The surface this binder covers is a stretch of β-strands with loops along its edges, on an invasion associated locus B family protein from Alphaproteobacteria. The strands present a mixture of hydrophobic and charged side chains, while the loops are largely polar.

The target sequence is: MRRQYYGLIHAGIVGLLWSLPAQAQEMTWQQRDSEGMIFLAYEVPETSDQVLVLTCDTKSRQFALHYQDDRDRVHDGMKADVVFASEAGQKSLEMLAEKQELGDQVILRAETPLDAPMRAVLNGTQLRVTLSDATENIPLAAAQSGVTALAAGCGVD

The starting design is a four-helix minibinder of 87 residues: MSEEELRKRREGMGRFTINESKIMIEAIQRRFENGEATERDLDTLAVRYERLEALYERGNEDQRRAVDVLVEMVEELIEKIKEALGI

Every structure here is a computed model, and every binding outcome is a prediction drawn from those models rather than a measurement.

At the start, the binder's helix 2 lies against the strands, over target Met37, Phe39, Val53 and His66. Helix 3 runs past target Ser34, Glu35 and Lys59, and helix 4 meets the target loop carrying Glu101. Each candidate is made from the best design so far, which I call the baseline, and is compared with it.

The way I see it, R30E is a large loss for predicted binding. On helix 2, the binder's Arg30 forms a salt bridge with target Glu111 and rests against target Arg109, despite their shared charge. With glutamate there, the model finds no reliable placement for the binder. I suspect that facing Glu111 with another acid costs more than any attraction to Arg109 returns. Arg30 stays.

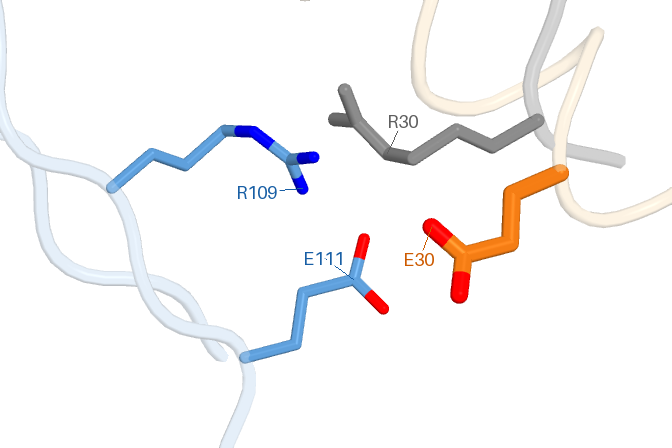
R30E beside target Arg109 and Glu111, with the old side chain in gray, the new one in orange and target residues in blue. Each close-up shows one of several predicted models, with close polar atoms joined by dashes; the text follows the consensus of the predictions, so the two can differ.

R48K against the baseline is a tie in predicted binding. The binder's Arg48, on helix 3, hydrogen-bonds to target Ser34 and pairs with target Glu35. Lysine keeps only the hydrogen bond, the pose shifts, and binder Lys22 lets go of the backbone of target Lys99. Those lost interactions seem to be worth little, and the baseline is unchanged.

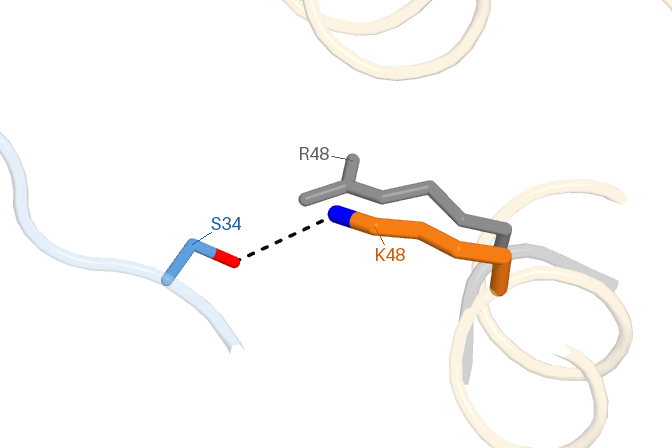
R48K near target Ser34, with the old binder laid onto the new pose.

Next come R48L and I81V, and predicted affinity improves. Leu48 gives up arginine's bonds to target Ser34 and Glu35, and position 81, on helix 4, makes no lasting target contact before or after. Elsewhere, binder Arg9 replaces binder Arg51 in pairing with Glu35, binder Phe16 settles against Ser34, and binder Ile23 reaches target Thr55. The benefit may lie in this rearrangement, though I cannot assign it to either mutation. Both enter the baseline.

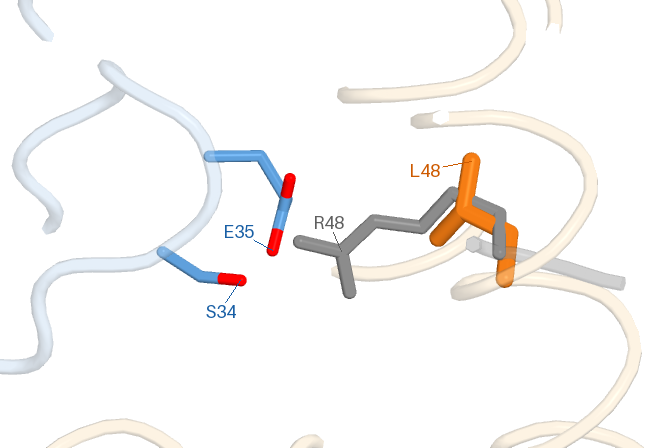
R48L with target Ser34 and Glu35.

I read T44S as a non-event for predicted binding. The binder's Thr44, on helix 3, leans on target Glu35. Serine, smaller by a methyl group, keeps that contact and adds a hydrogen bond to the same residue. Such a bond may merely replace one made to water, which would explain the lack of benefit. Threonine is retained.

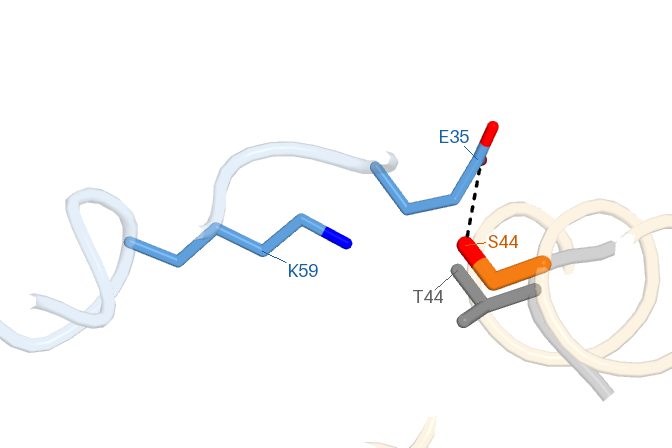
T44S with target Glu35 and Lys59.

Set R40Q against the baseline and modelled binding comes out about level. Arg40, on the binder's helix 3, puts a positive charge near target Lys59. Glutamine removes that charge and only grazes the lysine, but the salt bridge from binder Asp41 to Lys59 also disappears. The effects may cancel, and the candidate is not taken up.

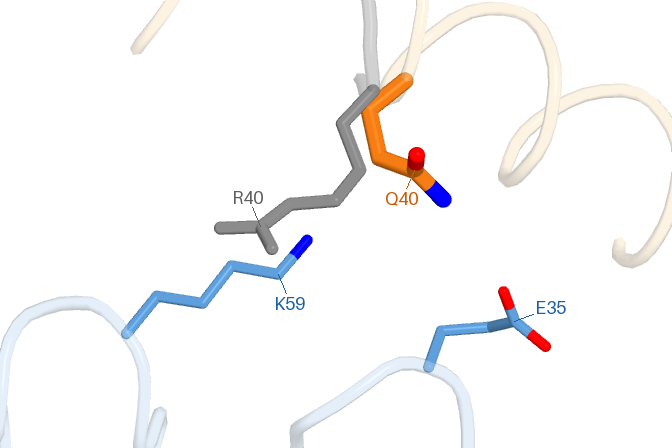
R40Q alongside target Glu35 and Lys59.

With K22I and Q63H, predicted affinity worsens sharply. Both sites face the same target loop: binder Lys22, on helix 2, forms a salt bridge with target Glu101, and binder Gln63, on helix 4, touches target Leu102. The candidate has no dependable pose to inspect. Isoleucine cannot make the salt bridge, so it is my first suspect, but the histidine could contribute too. Neither is kept.

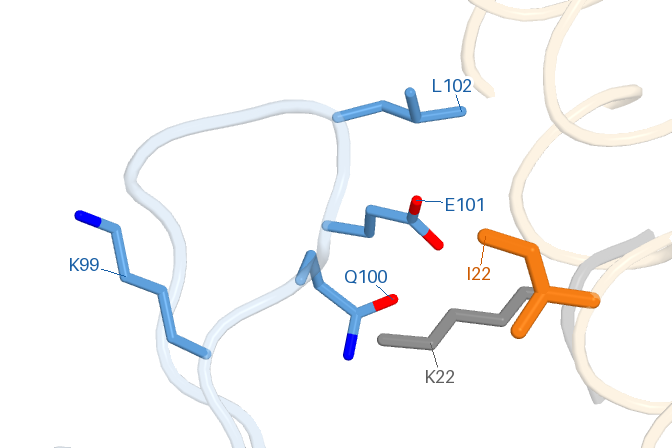
K22I beside target Lys99, Gln100, Glu101 and Leu102.

To my eye, E26K with A27Y is a loss for computed binding. Locally, both helix 2 changes look attractive. Lys26 removes a like-charge encounter with target Glu98, and Tyr27 lies against target Met37 and Asp57, which alanine hardly reached, while hydrogen-bonding to Asp57 and target Ser60. However, the binder shifts and its Asp41 parts from target Lys59. Perhaps accommodating the ring spoils the wider fit, though the mutations are not tested separately. The baseline stands.

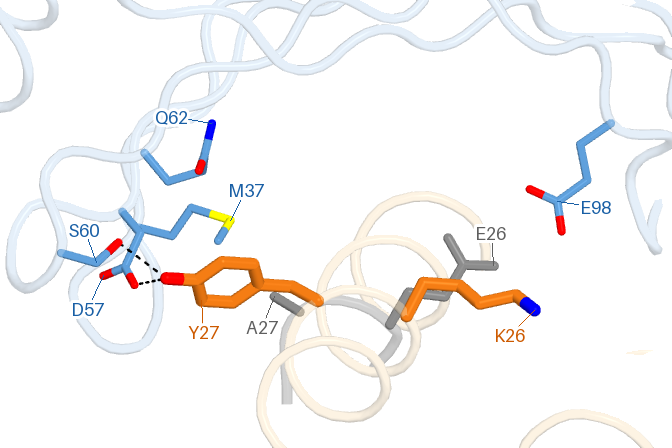
A27Y and E26K among target Met37, Asp57, Ser60, Gln62 and Glu98.

For R51K plus D62L versus the baseline, the predicted advantage goes to the baseline. On helix 3, Lys51 preserves arginine's hydrogen bond to target Ser34, and on helix 4, position 62 only brushes target Leu102 as either residue. The pose moves, bringing binder Met24 onto target Met37 and taking binder Phe16 off Ser34. The contacts at the mutated sites do not explain the decline.

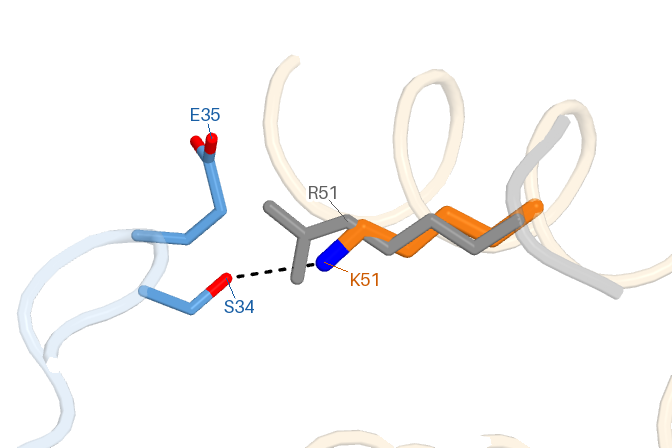
R51K with target Ser34 and Glu35.

The next candidate carries I23S and Q63L, and its expected affinity falls. The binder's Ile23 sits on helix 2 against target Phe39, Thr55 and His66, of which serine reaches only Phe39. Leu63 touches target Leu102 just as glutamine did. Lost hydrophobic coverage of the strands seems the likelier cause, although contacts along helix 3 also reshuffle. Both mutations are dropped.

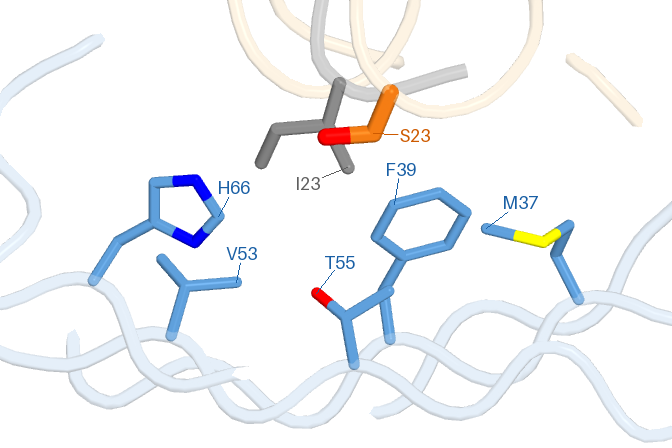
I23S over target Met37, Phe39, Val53, Thr55 and His66.

R51K on its own is, as I see it, a loss for predicted binding. This time the lysine has no stable target contact, so the hydrogen bond to target Ser34 goes, and binder Val47 leaves target Glu35. A new salt bridge from binder Arg15 to target Glu46 does not rescue it. The earlier Lys51 candidate kept the Ser34 bond and still declined, so arginine may help seat the binder in ways beyond that bond. Arg51 stays.

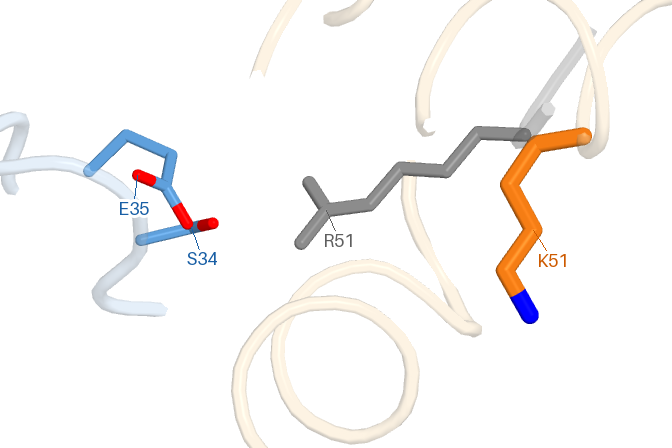
R51K as a single mutation, near target Ser34 and Glu35.

Weighing D62N and V69D against the baseline, the prediction favors the baseline by a wide margin. Both lie on helix 4, where Asn62 remains at the fringe of target Leu102. Val69, however, rested against target Glu101, and aspartate puts a negative charge beside that acid. Binder Lys22 and Ala66 both lose hold of Glu101, salt bridge included. Repulsion from Asp69 is the natural inference, though it is not isolated here.

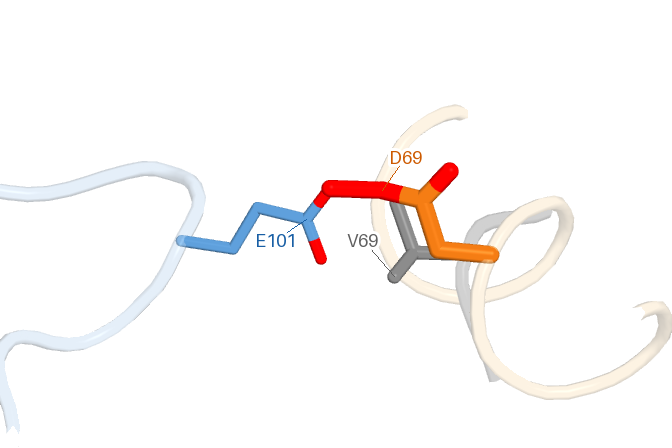
V69D next to target Glu101.

On to F16R with I23K, where modelled affinity worsens. Phe16, in the binder loop before helix 2, lies against target Arg32, Ser34 and Phe39. Arginine leaves the latter two for target Ser48 and Gln50 and pairs with target Glu43, but stays close to the like-charged Arg32. Binder Lys23 keeps target Phe39 and His66 while losing target Thr55, and the pose shifts. The area around Phe39 probably suits nonpolar side chains better than these charges. Neither is carried forward.

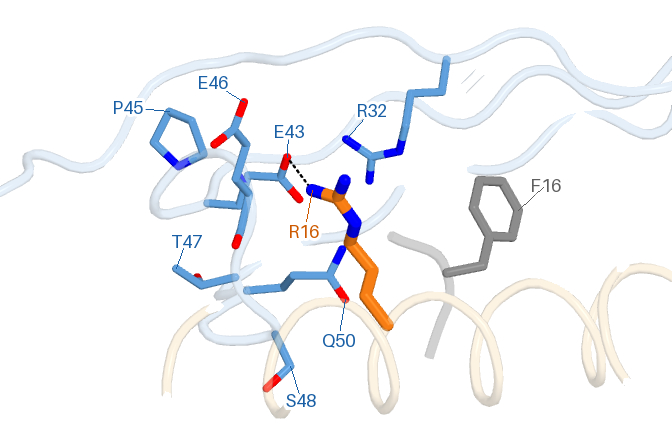
F16R near target Arg32, Glu43, Ser48 and Gln50, with the old binder laid onto the new pose.

I count A66N as a loss for predicted binding. The binder's Ala66, on helix 4, tucks against target Glu101 and Leu102. The larger, polar asparagine keeps only Leu102, and binder Lys22 again loses its salt bridge to Glu101. A small side chain here appears to leave room for that pair to form, and alanine remains.

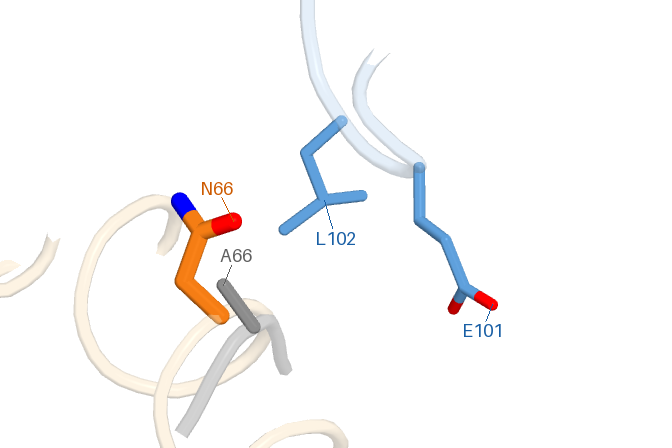
A66N beside target Glu101 and Leu102.

For N19F versus the baseline, the predicted advantage goes to the candidate. Asn19, on the binder's helix 2, only skims target Gln50, Gln100 and Ile107. Phenylalanine fits against target Val53, His66, Gln100 and Ile107, plausibly covering a partly hydrophobic patch that the short amide left unused. On helix 3, binder Thr44 gains a hydrogen bond to target Glu35 as binder Val47 loses contact with it. Phe19 joins the baseline.

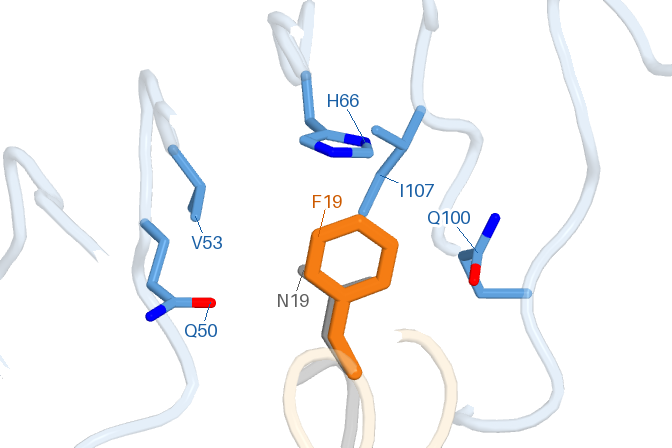
N19F among target Gln50, Val53, His66, Gln100 and Ile107.

With F16L, computed affinity improves. Leucine keeps this binder loop against target Ser34 and Phe39 but gives up target Arg32, which binder Arg15 now contacts. Binder Met24 also gains target Met37, while binder Arg31 loses a salt bridge to target Asp57. My inference is that a smaller side chain, still nonpolar unlike the arginine tried earlier, lets its neighbors settle better. Leu16 is carried forward.

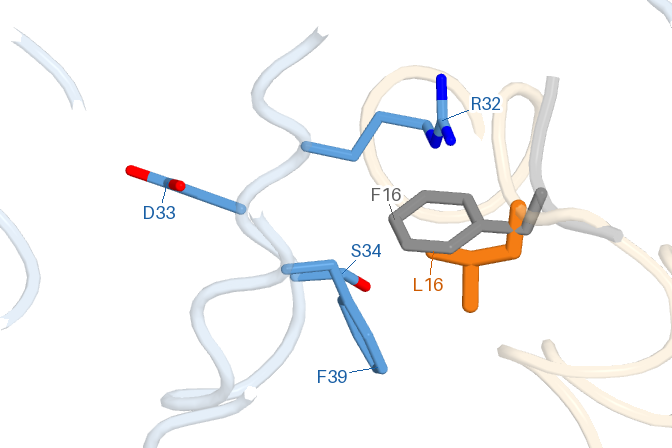
F16L with target Arg32, Asp33, Ser34 and Phe39.

The way I read it, R9M with G12E is a gain for predicted binding. On helix 1, Met9 still lies against target Glu35 but lacks arginine's salt bridge. Glu12 contacts target Ser34, which glycine scarcely reached, at the price of approaching the like-charged Glu35. Meanwhile binder Met13 comes off Glu35, and binder Leu16 and Met24 come off Ser34. These contacts do not account for the gain, and neither mutation can be credited alone. Both go into the baseline.

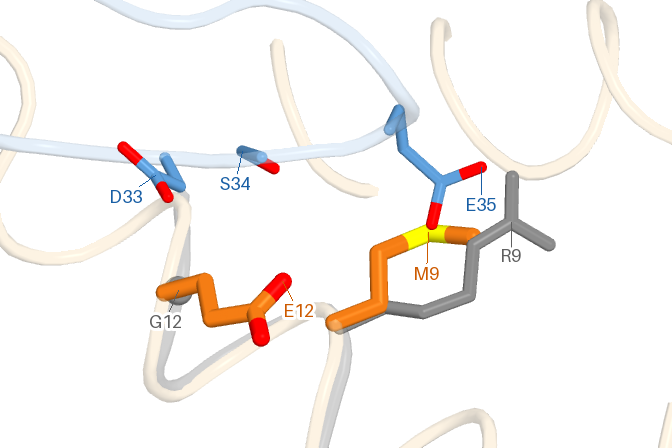
G12E and R9M near target Asp33, Ser34 and Glu35.

Put E20L against the baseline and the baseline is far ahead in predicted binding. On helix 2, the binder's Glu20 lies along target Arg32 and Phe39, forms a salt bridge with Arg32 and hydrogen-bonds to target Gln50, although target Glu43 is close by. With leucine, the model cannot settle on a convincing complex. Leucine offers bulk but neither polar bond, so I infer that the carboxylate helps locate the helix. Glu20 stays.

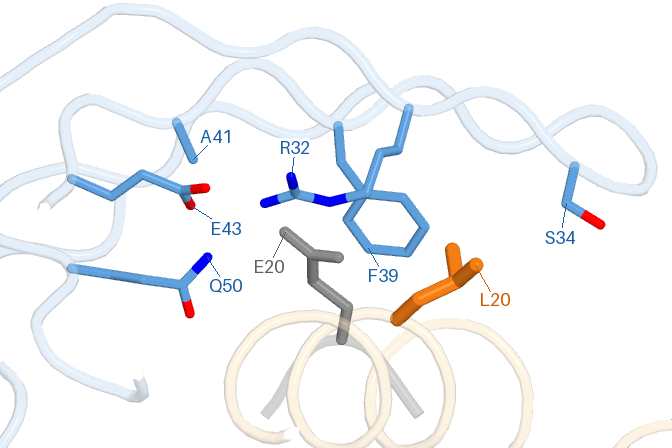
E20L laid onto the earlier design's pose, near target Arg32, Phe39, Glu43 and Gln50.

The best design overall therefore carries R9M, G12E, F16L, N19F, R48L and I81V. It is predicted to bind far better than the starting design, and its interface is modelled with confidence.

Its sequence is: MSEEELRKMREEMGRLTIFESKIMIEAIQRRFENGEATERDLDTLAVLYERLEALYERGNEDQRRAVDVLVEMVEELIEKVKEALGI

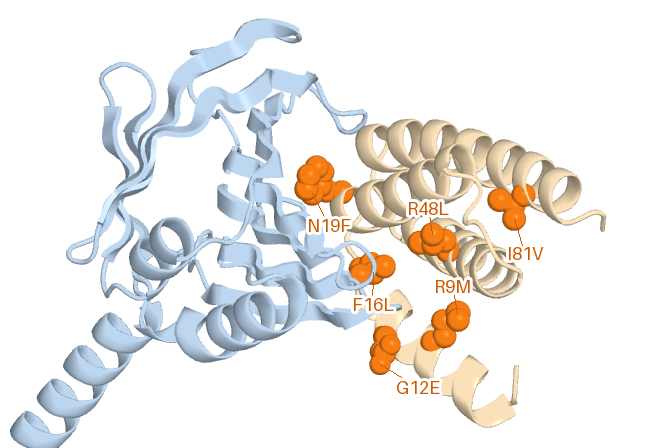
The whole final complex, with the target in pale blue, the binder in pale orange and side chains that differ from the start as orange spheres.

What the predictions favor against this target is nonpolar coverage of the strands, held in place by a few charge pairs. On the binder, that means an aromatic ring at 19 over target Val53, His66 and Ile107, and hydrophobic side chains at 16, 23 and 24 around target Phe39, with leucine preferred to phenylalanine at 16. The pairs to preserve are binder Glu20 with target Arg32, binder Arg30 with target Glu111, and binder Lys22 with target Glu101. Support for the last is less direct, but it recurs, and small nonpolar residues at binder positions 66 and 69 seem to protect it.

Around target Ser34 and Glu35, the models are less attached to individual polar bonds. They favor binder Met9 together with Glu12, and Leu48 together with Val81, and they prefer arginine to lysine at binder position 51, even though it has no steady contact in the final complex. They argue against placing an acid opposite target Glu101 or Glu111, and probably against charged or small polar replacements over Phe39. They also discourage trading an established fit for new local contacts, as the candidate with tyrosine at binder position 27 appears to do.